Target, a Pseudomonadota protein of the polyketide cyclase / dehydrase and lipid transport family: MPKVYNSIVVDAPVERVWSRIRNFHDFSWAPSLIKSCKKVGGGGGYSVGARRLLNGEFLDTLIAYSEIERRIMYSMDEGPSPVSSGEIYNYVGNLHLLPVTIDDTTFVEWSGSWESASTEAVEYMNTVYRSLLADLAAEFTSESRRSEWIDQ

Starting design, a 72-residue minibinder: HPLTKEEQIILLQRLDFRIHLMIVQAEDRKKAARAEGSPEALAEARRLQALIEELKEEKEAVEEAIRELEAQ

This is the structural model for those sequences.
């Protein structure tokens, strides 16, 4: 079973980071890769069954959501090569936030697993998740964002 | 049939996505090459830096094209 695991520390309290990413239909925190995020179907962005279409080619479904654990799990039902529905199947993504209490920062881990005869998608998904995590960290490292957070 | 504005924007967003993955991959390879530190690896890191700069220019051009279509 192919899988990927990536993590980063974000310089913000876990409640702030969770608040930014918890809406399945708001992907504006990762603008380097995600240029559009369209709601598909009627479910809200916090409800199991919510679907999103990213850049017109990734179709995801929210399969588990926990406010207490600060965890989002989703399937990727459609995607481009090398992660198309003809190349991989049963893709599960898992995004999880943990507080780093000593300095009030956030440990973010993002994993994916799927079934495939090929390992080509491993490098692809590692690159995608690293880019998304880098954007998330950058969301909270600007001087203006740190000043705003401190003043609140 | 000619592409609609919306279809053109989506194709550009897909291209922008691919270019950004190439940037991230090149940055990762550059970091690994610098950590290895042999003369050959350092030369490769310099070539990767030039590639990254070129890819960033291409990404900016694609993003400008998206903005121009969105303004129509």

The site on the target combines a helical stretch from E123 to S131, loop residues P31 to K35, and a segment from N55 to F58 that runs from loop into strand. Its middle is hydrophobic, built from L33, F58, Y124 and V128, with charged residues such as K35, E57 and R130 around it. The binder lays its first helix across this surface, with F17 and L21 in the middle, while its second helix brings K59 and E63 near target K35.

All structures here are computed, so every effect on binding is a prediction and none is a measurement. Each round mutates the current lead, the best design up to that point, and is compared with it.

## Round 1: H20Q

Q: What does H20Q do to the interaction with the target?

A: It is predicted to tighten it, and the variant becomes the current lead. On the binder's first helix, H20 rests against target S32 and L33 and hydrogen bonds to target S131. Q20 does the same. Elsewhere, binder R14 loses a hydrogen bond to the backbone of target G56, and binder D16 no longer lies against target K35. The contacts therefore do not explain the gain, though a flexible amide may fit this partly polar spot more easily than a rigid ring.

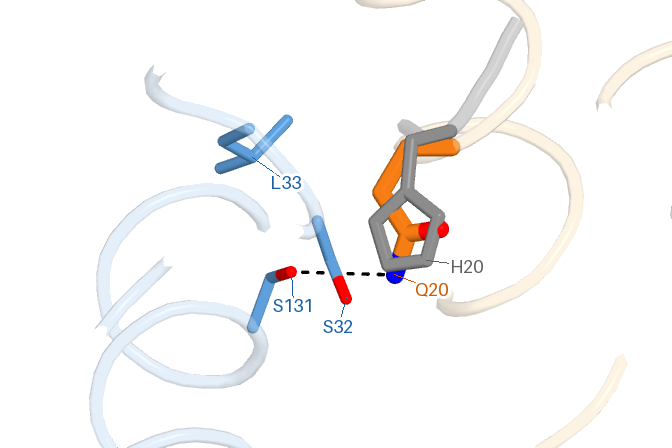
H20Q beside target S32, L33 and S131, with the old side chain in gray, the new one in orange and target residues in blue. Here and below, any dashes link polar atoms that lie close in one sampled model; the text goes by what most predictions agree on, which may be fewer bonds.

## Round 2: I10Q and Q25K

Q: Is the variant with I10Q and Q25K an improvement over the current lead?

A: Yes, a predicted improvement, and both mutations are carried forward. Early in the first helix, I10 has no lasting contact with the target, whereas Q10 hydrogen bonds to the backbone of target N55. Farther along, K25 keeps the contact that Q25 had with target T127 and also reaches target E123, forming a salt bridge. Binder K59 settles against target S32 too. Each mutation gives the edge of the site a suitable polar partner, but their contributions cannot be separated.

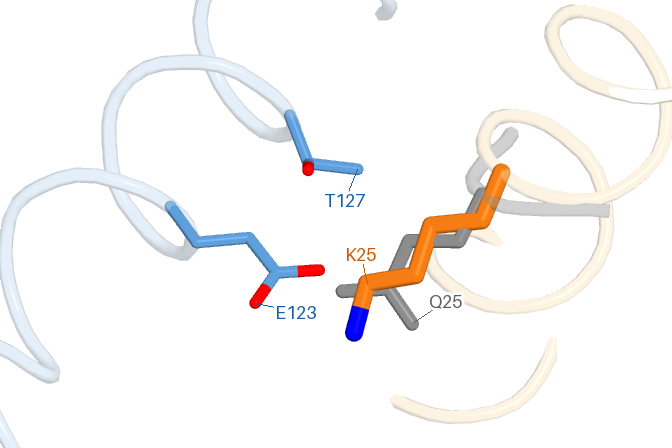
Q25K with target E123 and T127.

## Round 3: L21Y and K59S

Q: After L21Y and K59S, does the binder attach to the target better than before?

A: No, it is predicted to attach far less well, and the current lead stays. Binder L21 nestles among target L33, Y124, T127 and V128, but Y21 keeps only Y124 and T127. On the second helix, K59 touches target S32 and hydrogen bonds to its backbone, while the short S59 makes no stable contact.

The rest of the interface shifts as well. Binder R14 loses its salt bridge to target E57, and binder F17 and Q20 part from target V128 and L33, respectively. New hydrogen bonds from binder Q13 to target S36 and from R14 to the target G56 backbone evidently do not compensate. Either mutation could be responsible.

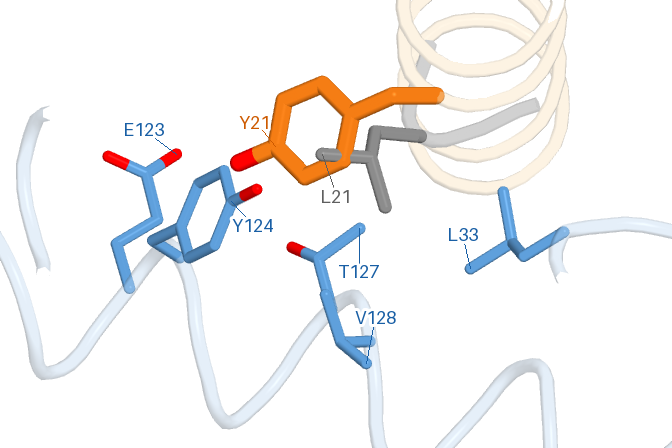
L21Y among target L33, E123, Y124, T127 and V128.

## Round 4: D28E

Q: In brief, what is the binding consequence of D28E?

A: Predicted binding is essentially unaltered, so the current lead keeps D28. This first-helix aspartate forms a salt bridge with target R130. Glutamate preserves the bridge and, being one methylene longer, also leans against the arginine. The charge pairing seems to work at either length, with no evident benefit from the added contact.

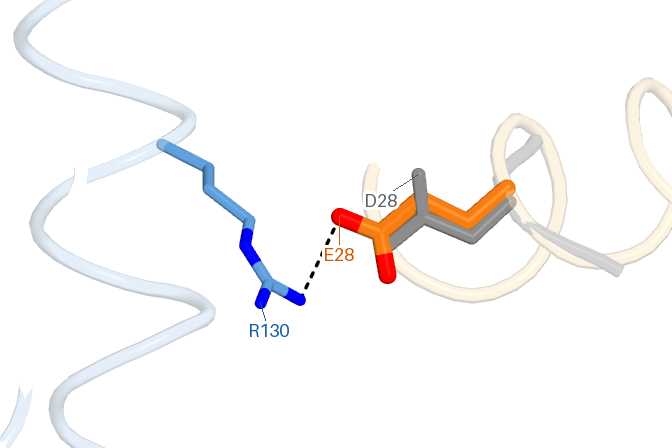
D28E next to target R130.

## Round 5: F17L and K25R

Q: Could F17L with K25R weaken the interaction with the target?

A: Yes, it is expected to weaken it greatly, and neither mutation is kept. The variant cannot be placed reliably on the target, so only the old contacts are known. Binder F17 spans target L33, F58, Y124 and V128, and binder K25 pairs with target E123. Arginine preserves the positive charge, whereas leucine is smaller than phenylalanine and lacks its flat ring. An underfilled hydrophobic center is the likelier cause, although this pair alone cannot establish that.

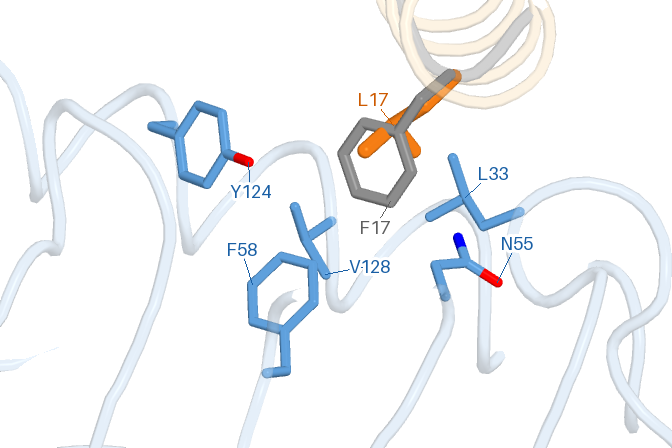
F17L, laid onto the earlier design's pose, with target L33, N55, F58, Y124 and V128.

## Round 6: K25R and D28E

Q: What do K25R and D28E together do to the interaction?

A: Nothing notable; the modelled interaction holds, and the current lead is unchanged. Binder R25 keeps the salt bridge to target E123 and hydrogen bonds to target T127, where lysine simply lay against it. Binder E28 again pairs with target R130. Both positions appear to accept a swap that conserves charge. Since R25 is tolerated here, suspicion for the loss in round 5 falls more heavily on F17L.

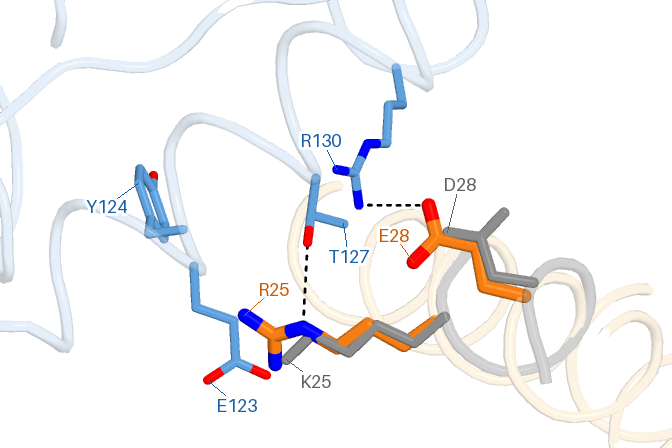
K25R and D28E with target E123, Y124, T127 and R130.

## Round 7: Q20K and V24S

Q: Does the variant with Q20K and V24S improve on the current lead?

A: No, it is predicted to be a large step backward and is dropped. No dependable bound arrangement emerges. In the current lead, Q20 hydrogen bonds to target S131, and V24, one helical turn away, covers target T127 and S131. Lysine may bring an unpaired charge close to target L33, while serine gives up valine's nonpolar surface. Either could unsettle this part of the helix.

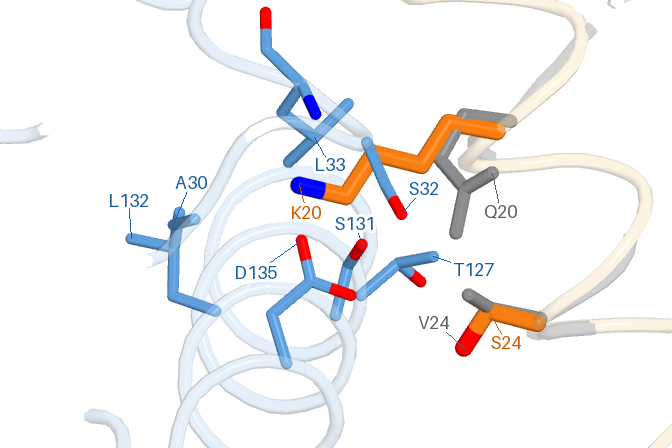
Q20K and V24S, laid onto the earlier design's pose, near target S32, L33, T127, S131 and D135.

## Round 8: Q20S and D28Q

Q: With Q20S and D28Q, does the binder hold the target better than before?

A: No, its predicted hold is much weaker, so Q20 and D28 remain. Binder S20 only grazes target S32 and L33, and the hydrogen bond to target S131 is gone. Binder Q28 touches target T127 and R130 and hydrogen bonds to the T127 backbone, but a neutral amide cannot form the salt bridge.

Binder V24 gains contact with target L33, yet farther away, binder Q13 leaves target K35, and the salt bridges from binder R14 to target E57 and binder D16 to target K35 disappear. Lost reach at position 20, lost charge at 28, or both may shift the helix.

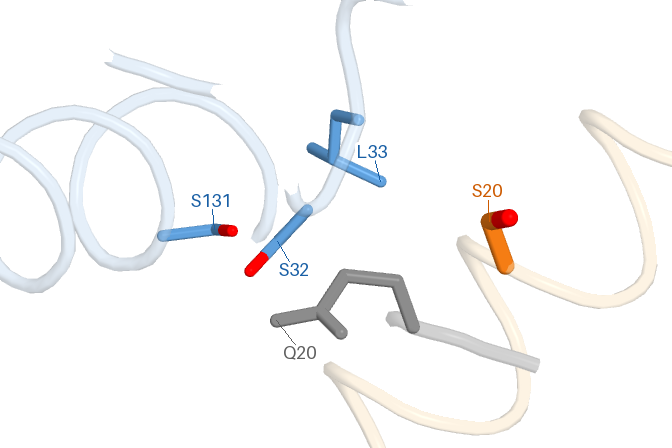
Q20S beside target S32, L33 and S131.

## Round 9: D28S and K59I

Q: How would you summarise the effect of D28S and K59I on binding?

A: Predicted binding is sharply reduced, and the variant is set aside. Its position on the target is too uncertain to read new contacts from. Serine lacks the charge with which binder D28 engages target R130, and isoleucine has no side-chain donor to replace the hydrogen bond from binder K59 to the target S32 backbone. Polar anchors on both helices are removed at once, so the blame cannot be divided.

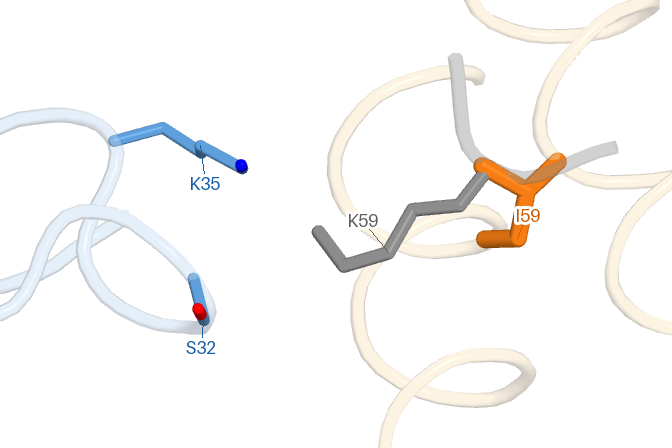
K59I near target S32 and K35.

## Round 10: Q13I and R46A

Q: Could Q13I with R46A weaken the interaction?

A: Unlikely; the pair is predicted to strengthen it, and the variant becomes the current lead. On the first helix, Q13 lies against target K35, while I13 contacts both K35 and target N55. A branched nonpolar side chain may sit well against the carbon portions of these polar residues. Position 46, on the second helix, makes no persistent target contact as arginine or alanine. The visible change is at position 13, but R46A could help indirectly, for instance through alanine's preference for helices, and neither is tested alone.

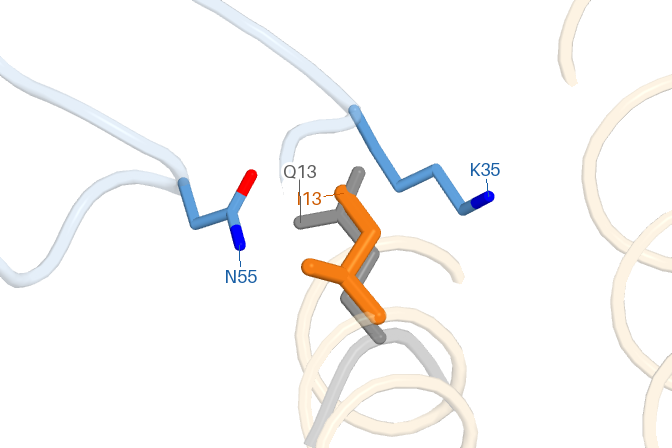
Q13I with target K35 and N55.

## Round 11: D28E

Q: What does D28E do to the interaction in the new current lead?

A: Nothing notable; predicted binding stays about level, and D28 is retained. In this background, both aspartate and glutamate rest against target R130 and form the salt bridge. As in rounds 4 and 6, the length of the acidic side chain seems to matter little.

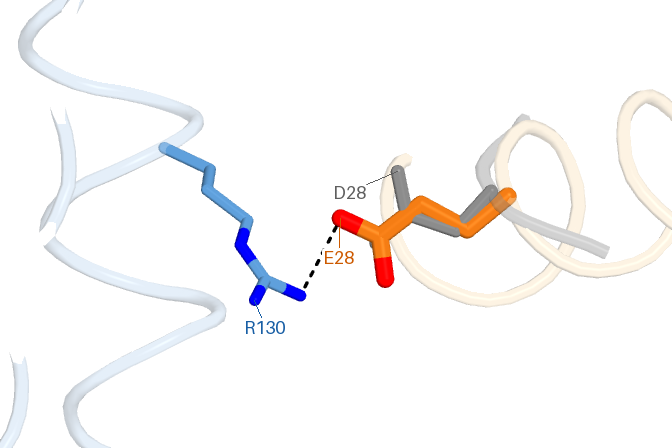
D28E alongside target R130.

## Round 12: R14P and K59W

Q: Is the variant with R14P and K59W an improvement over the current lead?

A: No, it is a major step backward in predicted binding, and it is discarded. Binder P14 still touches target E57 but loses arginine's salt bridge, and proline, lacking a backbone NH, tends to distort a helix. W59, despite its size, finds no lasting contact in place of lysine's bond to target S32. Binder Q20 trades its hydrogen bond with target S131 for one to the S32 backbone, and binder D16 and E63 no longer lie against target K35. Both mutations are plausible causes.

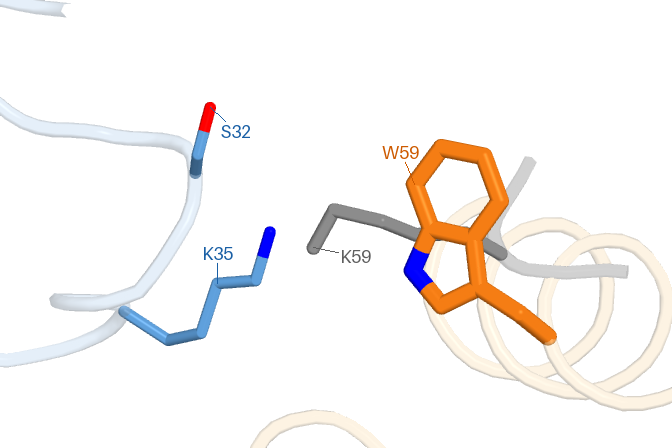
K59W near target S32 and K35.

## Round 13: L21H

Q: After L21H, does the binder attach better than before?

A: No, it is predicted to attach less well, so L21 stays. Like tyrosine in round 3, H21 touches target Y124 and T127 but loses L33 and V128. Here the mutation stands alone, which ties the loss to this position. A flat ring with polar atoms seems a poor substitute for leucine's branched aliphatic tip in this hydrophobic patch.

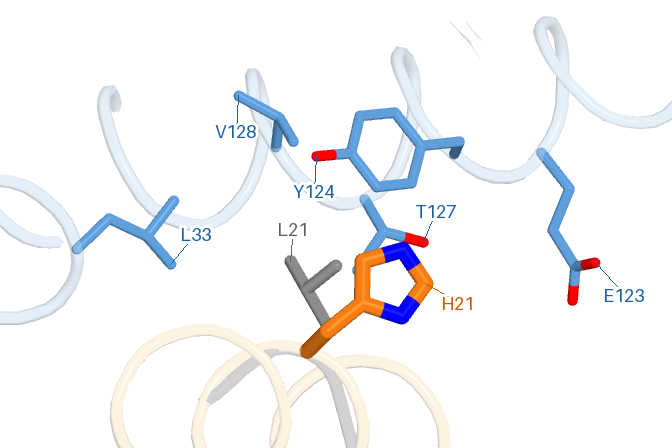
L21H among target L33, E123, Y124, T127 and V128.

## Round 14: L21S

Q: In short, what does L21S mean for binding?

A: Predicted binding is reduced, and the current lead stands. Binder S21 just brushes target T127, giving up leucine's contacts with target L33, Y124 and V128. Serine probably leaves the patch unfilled. Taken with the histidine result, this suggests that position 21 needs both nonpolar bulk and the right shape.

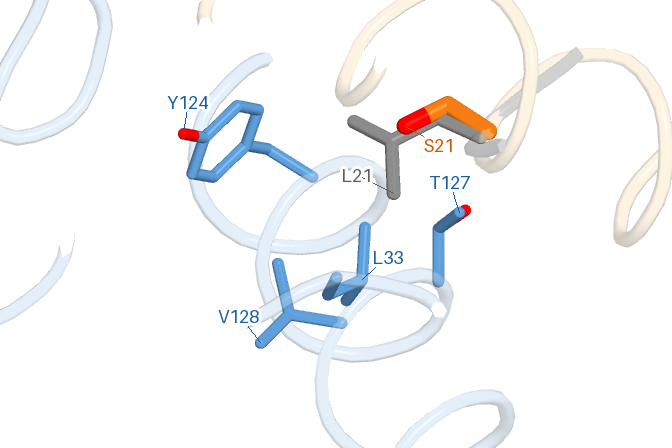
L21S with target L33, Y124, T127 and V128.

## Round 15: K59L

Q: Could K59L weaken the interaction with the target?

A: Yes, it is expected to weaken it severely, and K59 is kept. The binder's lysine sits near target K35, a like charge, so removing it might look helpful. But L59 loses the contact with target S32 and the hydrogen bond to its backbone, and gains nothing stable. As in round 12, binder Q20 switches from target S131 to the S32 backbone, and binder D16 and E63 ease away from target K35.

Lysine's hold on this loop apparently outweighs any repulsion. Its removal may also account for much of the loss in rounds 3, 9 and 12, leaving the cost of the accompanying mutations uncertain.

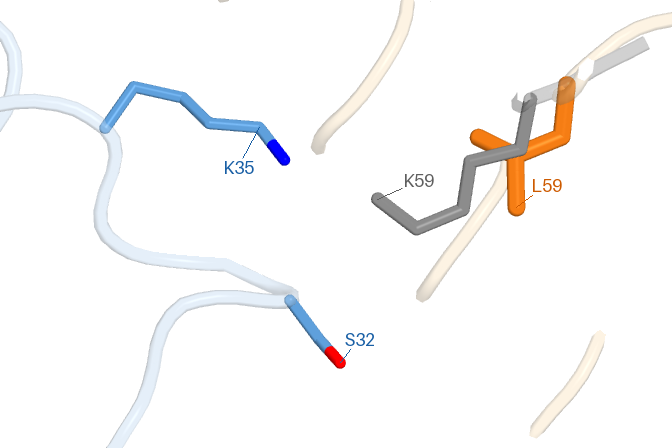
K59L near target S32 and K35.

## Round 16: F17L and L21K

Q: What do F17L and L21K do to the interaction?

A: They are predicted to loosen it drastically, and neither is adopted. The variant has no trustworthy placement on the target. Binder F17 and L21 together cover target L33, F58, Y124, T127 and V128. The mutations shrink one side chain and put a charge on the other, which probably undermines the hydrophobic center, though their separate effects are unknown.

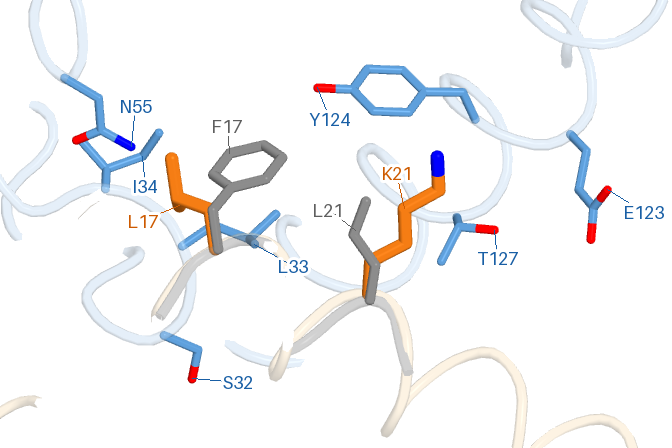
F17L and L21K, laid onto the earlier design's pose, near target S32, L33, N55, Y124 and T127.

## The overall best design

The best design is the lead from round 10, carrying I10Q, Q13I, H20Q, Q25K and R46A. It is predicted to bind far better than the starting design, and its interface is modelled with confidence.

Final sequence: HPLTKEEQIQLLIRLDFRIQLMIVKAEDRKKAARAEGSPEALAEAARLQALIEELKEEKEAVEEAIRELEAQ

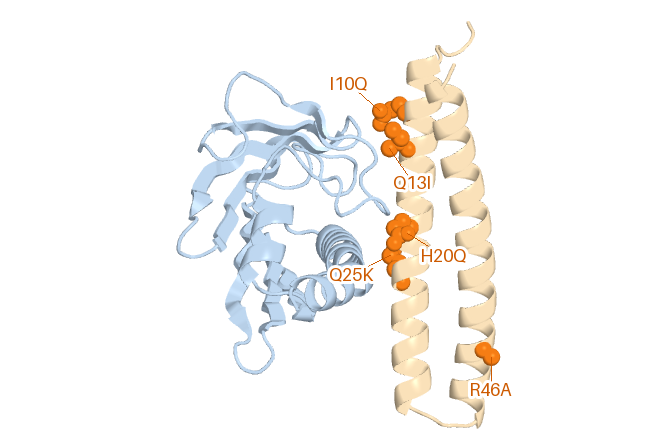
The whole final complex, with the target in pale blue, the binder in pale orange and side chains that differ from the start as orange spheres.

## What this target wants from a binder

The predictions favor a hydrophobic center on the binder's first helix, with aromatic F17 and aliphatic L21 covering target L33, F58, Y124 and V128, and V24 beside them over target T127. Histidine and serine at position 21 each lower predicted binding. The case for F17 and V24 is less direct, because they are only changed in pairs.

Around that center, the predictions favor polar side chains long enough to reach their partners: Q20 for target S131, lysine or arginine at 25 for target E123, and aspartate or glutamate at 28 for target R130. Binder Q10 and I13, each introduced in a favorable pair, extend the interface to target N55. Salt bridges from binder R14 to target E57, and from binder D16 and E63 to target K35, complete the rim. On the second helix, lysine is favored at 59 for its hydrogen bond to the target S32 backbone, despite the nearby positive charge.

The changes to avoid, on these predictions, are replacing K59, shrinking F17, and putting polar or charged residues at 21. Lysine or serine at 20, serine at 24, a neutral residue at 28 and proline at 14 also warrant caution, though each appears only alongside another mutation.